Target, an ABC transporter from Bacillota (possibly a single domain of it): MIEIKNLNKTFKTEVGTVEALKNINFTVEDGEIYGIIGMSGAGKSTLVRCINMIEKPTSGEVRIDDVDLTKLQDWQLRNIRRDVTMIFQSFNLLMQKNVRDNIELPLKFAGVNKKKSRKTVNELLELVGLGDKASAYPAQLSGGQRQRVAIARALATNPKVLLCDEATSALDPKTTGQILELIRDINKKLGITVVIITHQMSVVQSICDKVAIIDHGEIVERGKVSEIFANPKSEAAKRLVFPERQEAIVASESSETIEVLFNESETTHAPLITSLAQDKGICASIIYASTKSVEGKAFGRIVLEVPNDPKIVDDAVKYLSAAHGVTVTVGSSKYRDDKKPIENNDIGGDANV

Starting design, an 83-residue minibinder: MHRIRKFVRDYEAGFNQMIADNATVQELDDYFYYKLEEFEDVVEMEREDHPSAEGKKMIDNYLYLFYLIYVEAILKAWLKHNH

This is the structural model for those sequences.
């Protein structure tokens, strides 16, 4: 179990102090796939560096299995890193060694005899789907194959924790999906705890059990991925879950907006606009609609425009709120001005899965 | 044990200097390969001088330390590229 308690990190620069992390608190349970997501510069890289203690926090605790890493000497930290391995975007393979030799490297230095190492490497190659590539060199591999080799090498010493820092960011979408599926399979087969650092909500959506959203050095929201998608509360979470909401036409002064979030099957929410008109005589226009699928469940956001009449708005809200699995909010601030949305500077790619 | 300890210390200092000089991942890998050859000779000499079970355990600890220093150097270089 990984526990981050009141974690702070401050850097001193020529122009002053930068608070990279501000009172960070969260827990990763054993065998969990946990996501850490945020925009570039939000502090997620600093946080992962503190988890493995390559960067010492200014204050607070980093605990793995009830051992506070902040109180360990350097030789003790090096022993902990046997159980905590890390995968990078850059693959970091030894280009002059073949696939087998790359994967075997940590076993060689762990003092594992050659016969046992060869057996372990063969098992890891099968696990990552490269059983026929042992004699190939990294230059002969695709980016996805290189990443599979890097994953196999990271698993060679049978670690408890796998840290993935933007491990798919250099890969195309199809290859990204294959690597994420591999990580999920490894998590299931080996029971390894996985922490994934990404700026892409699609990665979180694909494999994570829980997520922490970091913004300006703070965790602004955390919880089960399904719960975050059903009802994102922070502005950072809304931007990540619904990055295209700002393309909707802003409602005029003669209209009011009603935001409808749904987290049930399509049959629950599909007739709501028709039923609202039939049952209440209220004609609503759809300004924005988006759906996502997380763990086989449909989640969605619809923004409706109705006449700006307090009775009509109240009747519509009461009717819509009675529907199962629906959350209703009146008057999103982003839809009140007669200006086009200014958002979509979030080019980080979460919207572009 | 003085031989292997001094070697590992100087090797680590070499990585620290390369990271300060913004060395590429490839340059760090090349340095690792270069030092690995020398390190294997040092390990062999220490095994001959310290054949006891305790001596073998100490040598194995330095063997693993040599690898961990390389892994840490790659992590630190990654940190500089992501700032």
């Amino acid at each position: 179990m990984i526990e981050i308690k009141n974690l702070n990190k401050t850097f001193k620069t020529e122009v002053g102090t930068v608070e990279a992390l501000k009172n960070i608190n969260f827990t990763v349970e054993d065998g969990e796939i946990y996501g850490i997501i945020g925009m570039s510069g939000a502090g997620k890289s600093t946080l992962v560096r503190c988890i493995n203690m390559i960067e010492k926090p200014t204050s607070g605790e980093v605990r793995i299995d009830d051992v506070d890493l902040t109180k360990l000497q350097d030789w003790q930290l090096r022993n902990i890193r046997r159980d905590v391995t890390m995968i990078f975007q850059s693959f970091n393979l030894l280009m002059q060694k073949n696939v087998r030799d790359n994967i075997e490297l940590p076993l060689k230095f762990a003092g594992v005899n050659k016969k046992k190492s060869r057996k372990t490497v063969n098992e890891l190659l099968e696990l990552v789907g490269l059983g026929d590539k042992a004699s190939a060199y990294p230059a002969q591999l695709s980016g996805g194959q290189r990443q599979r080799v890097a994953i196999a090498r990271a698993l060679a010493t049978n670690p408890k924790v796998l840290l993935c820092d933007e491990a798919t960011s250099a890969l195309d979408p199809k290859t990204t999906g294959q690597i994420l599926e591999l990580i999920r399979d490894i998590n299931k087969k080996l029971g390894i705890t996985v922490v994934i650092i990404t700026h892409q909500m699609s990665v979180v959506q694909s494999i994570c059990d829980k997520v922490a959203i970091i913004d300006h050095g703070e965790i602004v929201e955390r919880g089960k991925v399904s719960e975050i998608f059903a009802n994102p509360k922070s502005e950072a979470a809304k931007r990540l879950v619904f990055p295209e909401r700002q393309e909707a036409i802003v409602a005029s002064e003669s209209s009011e907006t009603i935001e409808v979030l749904f987290n049930e099957s399509e049959t629950t929410h599909a007739p709501l606009i028709t039923s609202l008109a039939q049952d209440k005589g209220i004609c609503a226009s759809i300004i924005y609609a988006s759906t996502k699928s997380v763990e086989g469940k449909a989640f969605g956001r619809i923004v409706l425009e109705v006449p700006n009449d307090p009775k009509i708005v109240d009747d519509a809200v009461k009717y819509l709120s009675a529907a199962h699995g629906v959350t209703v909010t009146v008057g999103s601030s982003k839809y009140r001005d007669d200006k086009k949305p200014i958002e979509n500077n979030d080019i980080g790619g979460d919207a572009n899965v | 044990m003085h031989r292997i300890r001094k070697f590992v210390r100087d090797y680590e200092a070499g990585f620290n200097q390369m990271i300060a000089d913004n060395a590429t991942v490839q340059e760090l890998d090349d340095y690792f390969y270069y030092k690995l050859e020398e390190f294997e000779d040092v390990v062999e000499m220490e095994r001959e001088d310290h054949p006891s079970a305790e001596g073998k355990k100490m040598i194995d600890n330095y063997l693993y330390l040599f690898y961990l220093i390389y892994v840490e150097a790659i992590l630190k270089a990654w940190l500089k590229h992501n700032h």

The site mixes hydrophobic and charged surface. Binder helix 2 lies against the target's Leu94 loop and the helix bearing Phe109. Binder helix 3 also meets Phe109, then runs past target Arg78, Arg81 and Arg82 toward Ile54, Met86 and Phe88. All structures and binding outcomes here are computed, with nothing measured in the lab. Each design changes the binder and is compared with the best one so far, which I call the template.

I74L changes a helix 3 isoleucine that rests against target Asn92. The design comes out about level in the prediction, so the template stays. Leucine finds no lasting partner on the target, which suggests that the original contact contributes little.

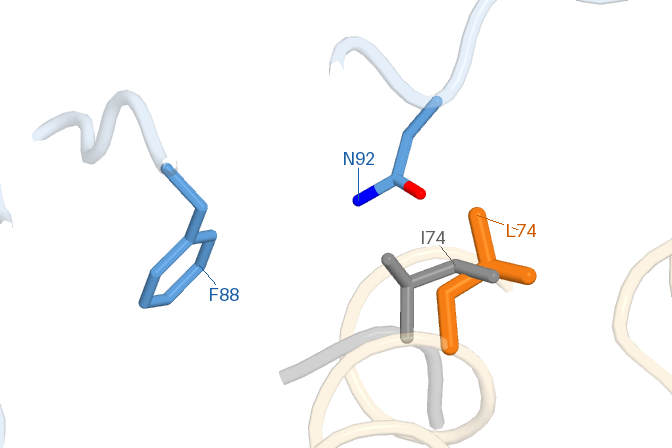
I74L near target Phe88 and Asn92, with the old side chain in gray, the new one in orange and target residues in blue. These views use one predicted model apiece and draw its polar contacts as dashes; the description keeps to bonds found in a majority of the models.

On helix 2, D29I replaces an aspartate lying against target Leu94. The calculation has no real preference, and aspartate stays. Isoleucine meets target Asn92 instead, while binder Tyr33 gains a hydrogen bond to target Gln96 and binder His83 reaches target Ser45. The rearranged contacts bring no net benefit.

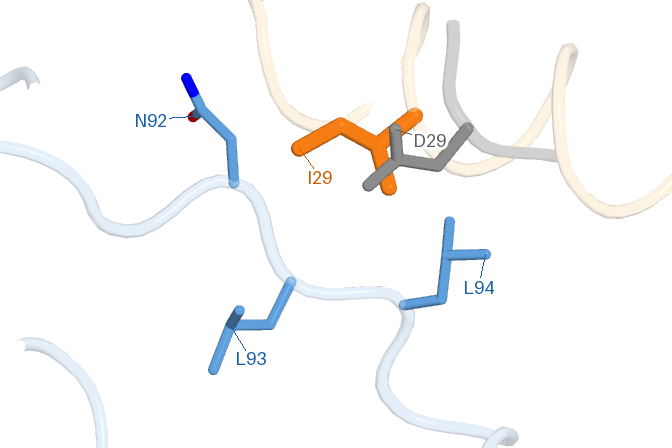
D29I beside target Asn92, Leu93 and Leu94.

Q26V alters a helix 2 glutamine that only grazes target Met95. Predicted binding is essentially unchanged, and the change is dropped. Valine makes no consistent contact, as might be expected at the rim of an interface.

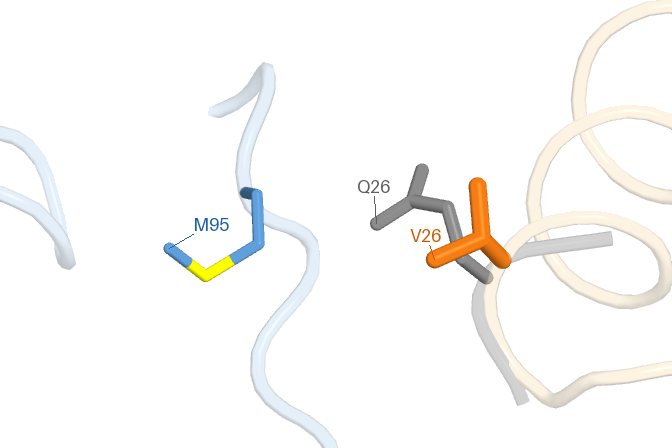
Q26V with target Met95.

E72I puts isoleucine in place of the helix 3 glutamate that forms salt bridges with target Arg78 and Arg81. This design comes out behind in the prediction, so Glu72 stays. The binder cannot be placed reliably, leaving no new contacts to interpret. The likely cost is that two neighboring positive charges lose a negative partner, a role no hydrocarbon side chain can fill.

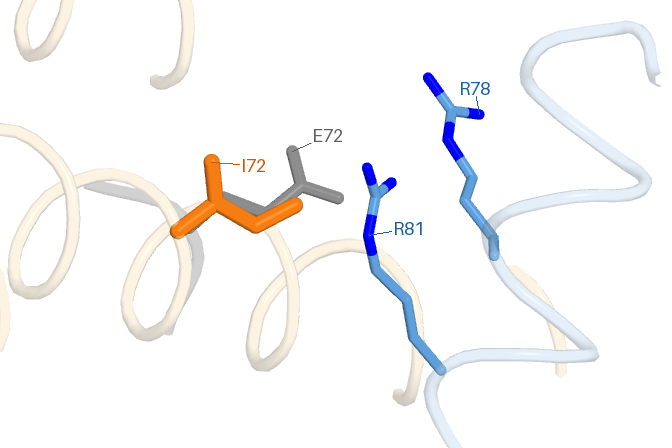
E72I with target Arg78 and Arg81.

L36F enlarges a helix 2 leucine that sits against target Phe109. It is neither favored nor disfavored by the calculation, and leucine is retained. The ring touches target Lys108 as well as Phe109, but leucine apparently already supplies the useful hydrophobic contact.

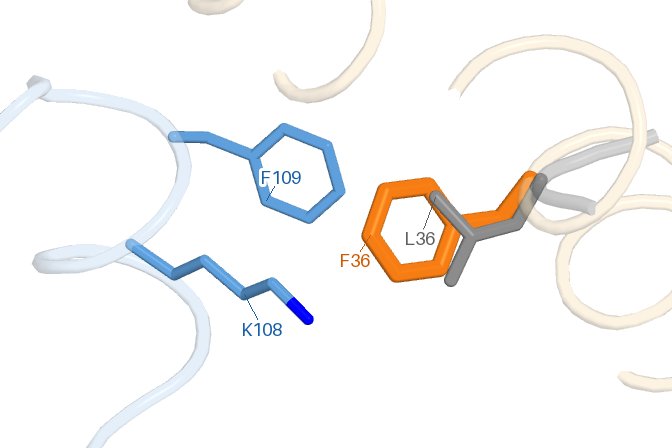
L36F next to target Lys108 and Phe109.

Near the end of helix 3, W78Y exchanges a tryptophan that contacts target Phe88 and Asp165. The change is predicted to boost binding, and this design becomes the template. Tyrosine keeps the Phe88 contact without pressing against Asp165. A smaller aromatic with a polar tip may better suit a spot where a hydrophobic ring adjoins a carboxylate.

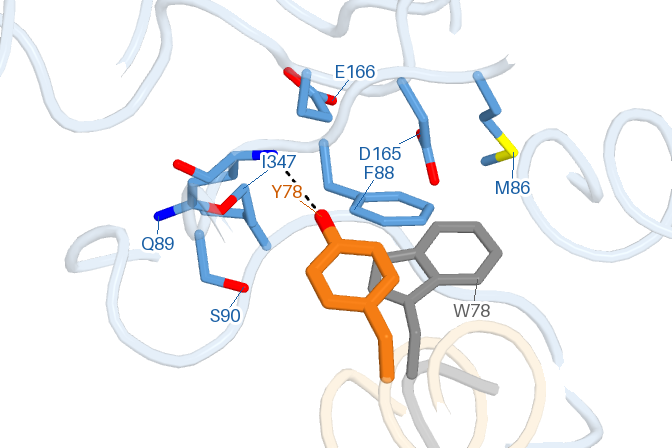
W78Y among target residues including Met86, Phe88 and Asp165.

With Tyr78 in place, L68F changes a helix 3 leucine lying along target Arg78. The prediction is about even, so Leu68 stays. Phenylalanine reaches both Arg78 and Arg81 on the target, but binder Tyr64 loses its packing against target Phe109 and Ala110. The gain and the loss may cancel.

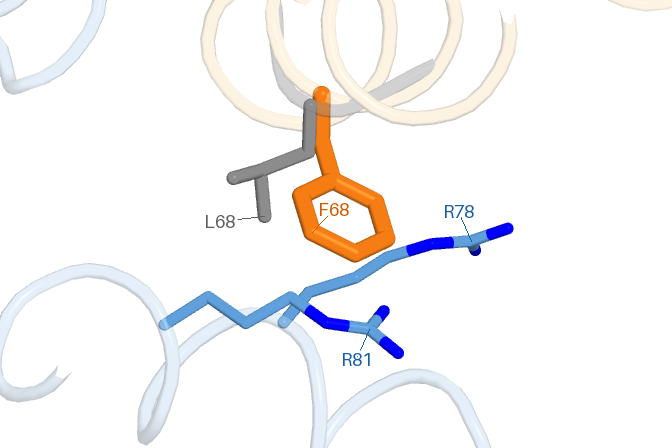
L68F alongside target Arg78 and Arg81.

L65M replaces another helix 3 leucine in contact with target Arg78. Predicted binding hardly moves, and the template is unchanged. Methionine only brushes that arginine, while binder Glu72, Leu79 and His83 pick up contacts with target Arg78, Ile54 and Arg49, respectively. Close packing from position 65 seems dispensable.

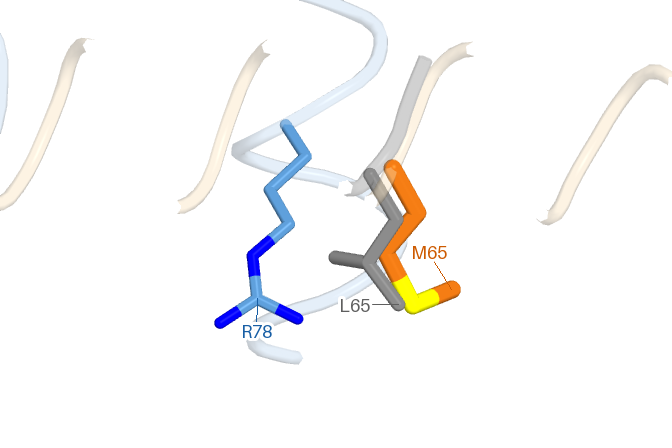
L65M with target Arg78.

Y64L changes a helix 3 tyrosine that lies against target Arg82, Phe109 and Ala110 and shares a backbone-to-backbone hydrogen bond with Phe109. The design comes out far ahead in the prediction and becomes the template. Leucine keeps the Arg82 contact and the hydrogen bond but gives up the rest. Elsewhere, binder Leu68 now meets target Arg82, binder Ile74 meets target Phe88, and binder Tyr78 meets target Met86. My reading is that removing the bulky ring lets the whole helix settle more closely.

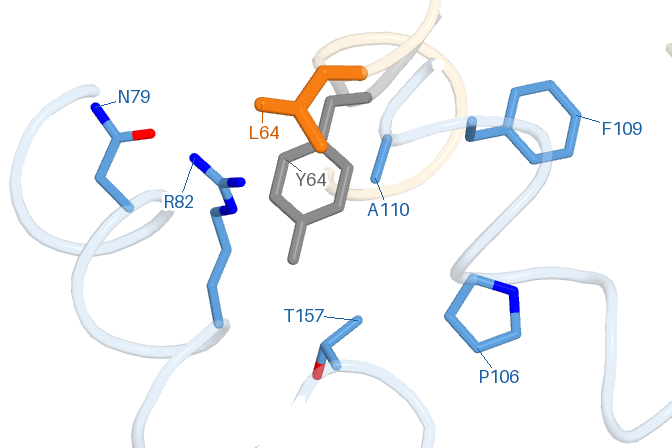
Y64L with nearby target residues, including Arg82, Phe109 and Ala110.

L64F swaps that leucine, with its target Arg82 contact and backbone hydrogen bond, for phenylalanine. It is strongly disfavored by the calculation, so Leu64 stays. The ring regains target Phe109 and Ala110, yet binder Leu68 loses target Arg82, and binder Tyr78 loses both its contact with target Met86 and a hydrogen bond it makes to target Asp165 in the template. Since both aromatics trail leucine, ring bulk is a likelier problem than tyrosine's hydroxyl.

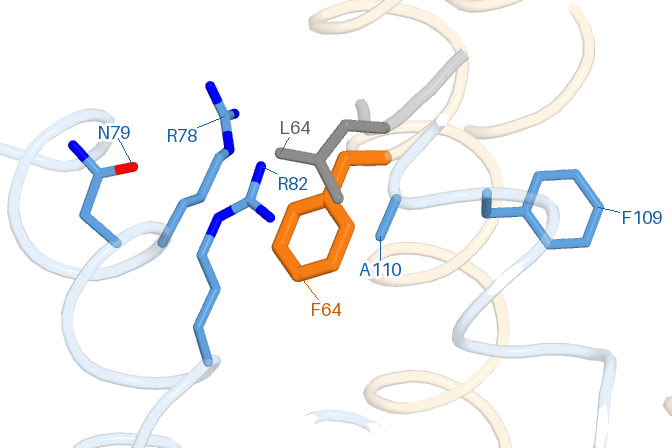
L64F amid target Arg78, Asn79, Arg82, Phe109 and Ala110.

Back on helix 2, Y33L replaces a tyrosine that now rests on target Gln96 and Lys97. The calculation favors this change, and it is carried forward. Leucine keeps Gln96 and trades Lys97 for target Leu94, plausibly a better hydrophobic match. Binder Glu72 also packs against target Arg78. The hydrogen bond from binder Tyr78 to target Asp165 disappears, so that bond seems not to be essential.

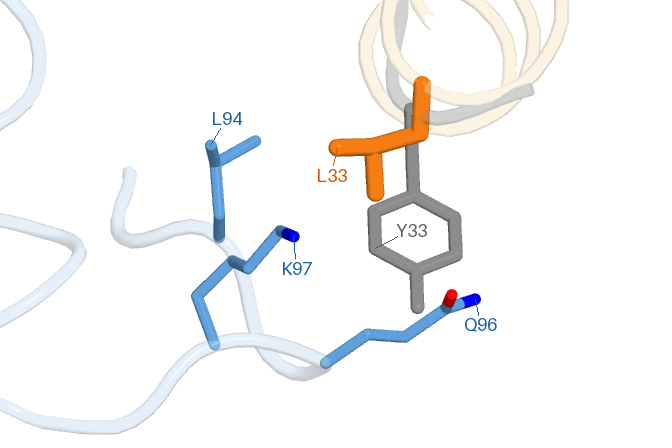
Y33L facing target Leu94, Gln96 and Lys97.

L79V shortens a helix 3 leucine that touches target Arg49 and Ile54 and has a backbone hydrogen bond to Arg49. The result is a near tie in the prediction, and leucine remains. Valine keeps both neighbors and adds target Glu55, though the hydrogen bond is absent. Either aliphatic side chain appears adequate here.

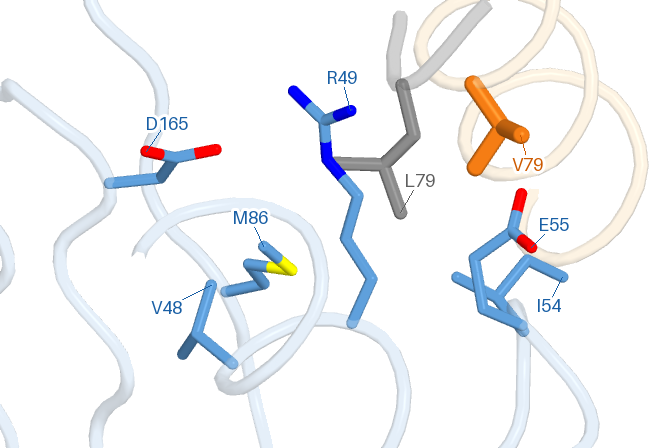
L79V near target residues including Arg49, Ile54 and Glu55.

L64R and Y67E come together on helix 3, where Leu64 contacts target Arg82 and Tyr67 covers target Leu105, Pro106 and Phe109. The pair is predicted to diminish binding sharply, and neither is kept. Arg64 merely skims target Arg82, Phe109 and Ala110, while Glu67 retains Pro106 and Phe109 but loses Leu105. A positive charge beside an arginine and a carboxylate on a hydrophobic patch could each be costly, but this design cannot separate them.

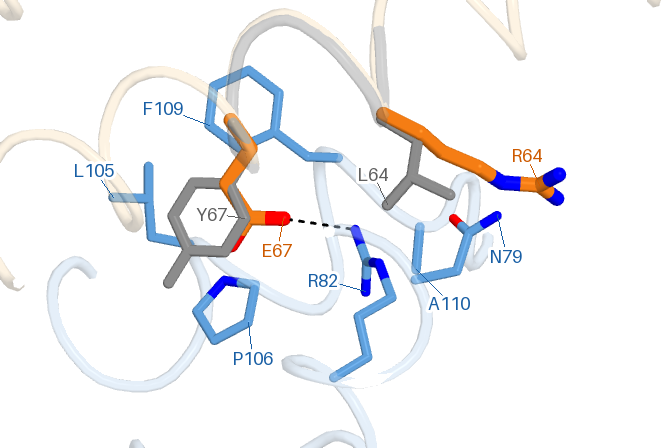
L64R and Y67E with target residues including Arg82, Leu105, Pro106 and Phe109.

D60Q and L63I are also paired on helix 3. Asp60 makes only glancing contact with target Phe109, while Leu63 sits against it. This design comes out ahead in the prediction and takes over as the template. Gln60 hydrogen-bonds to the Phe109 backbone, and Ile63 maintains the packing. Glutamine is longer than aspartate and can donate a hydrogen bond, which offers a plausible explanation, although neither change is tested alone.

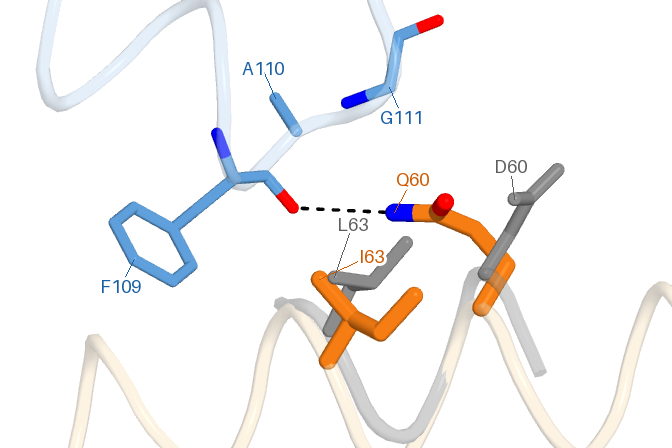
D60Q and L63I beside target Phe109, Ala110 and Gly111.

Y34I on helix 2 and M58A on helix 3 alter two residues with no persistent target contact. Predicted binding stays much the same, and the template stands. Neither replacement engages the target, consistent with both positions lying outside the interface.

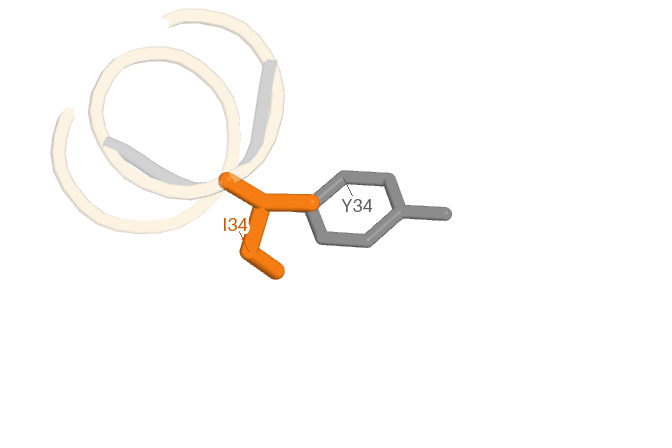
Y34I, with no target residue close enough to be drawn.

The best design overall carries Y33L, D60Q, L63I, Y64L and W78Y. It comes out far ahead of the start in the prediction, with a confidently modelled interface.

Its sequence: MHRIRKFVRDYEAGFNQMIADNATVQELDDYFLYKLEEFEDVVEMEREDHPSAEGKKMIQNYILLFYLIYVEAILKAYLKHNH

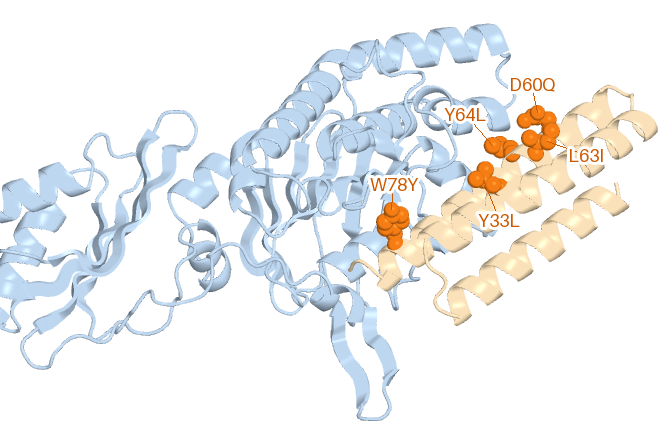
The final complex, with the target in pale blue, the binder in pale orange and side chains that differ from the start as orange spheres.

For this target, the predictions favor a hydrophobic cluster around target Phe109, supplied by binder Phe32, Leu36, Ile63, Phe66 and Tyr67. Binder Gln60, favored together with Ile63, adds a hydrogen bond to the target backbone there. Leucine is preferred to tyrosine at binder position 33, facing target Leu94, and strongly preferred to tyrosine or phenylalanine at 64, beside target Arg82. Further along helix 3, the favored arrangement has a glutamate at 72 pairing with target Arg78 and Arg81, a tyrosine at 78 against target Phe88, and aliphatic residues at 75 and 79 over target Ile54.

The calculation is largely indifferent to the changes tried at binder positions 26, 29, 34, 36, 58, 65, 68, 74 and 79. What it suggests avoiding is an aromatic ring at 64, a hydrophobic replacement for the acid at 72, and the combination of charged residues at 64 and 67.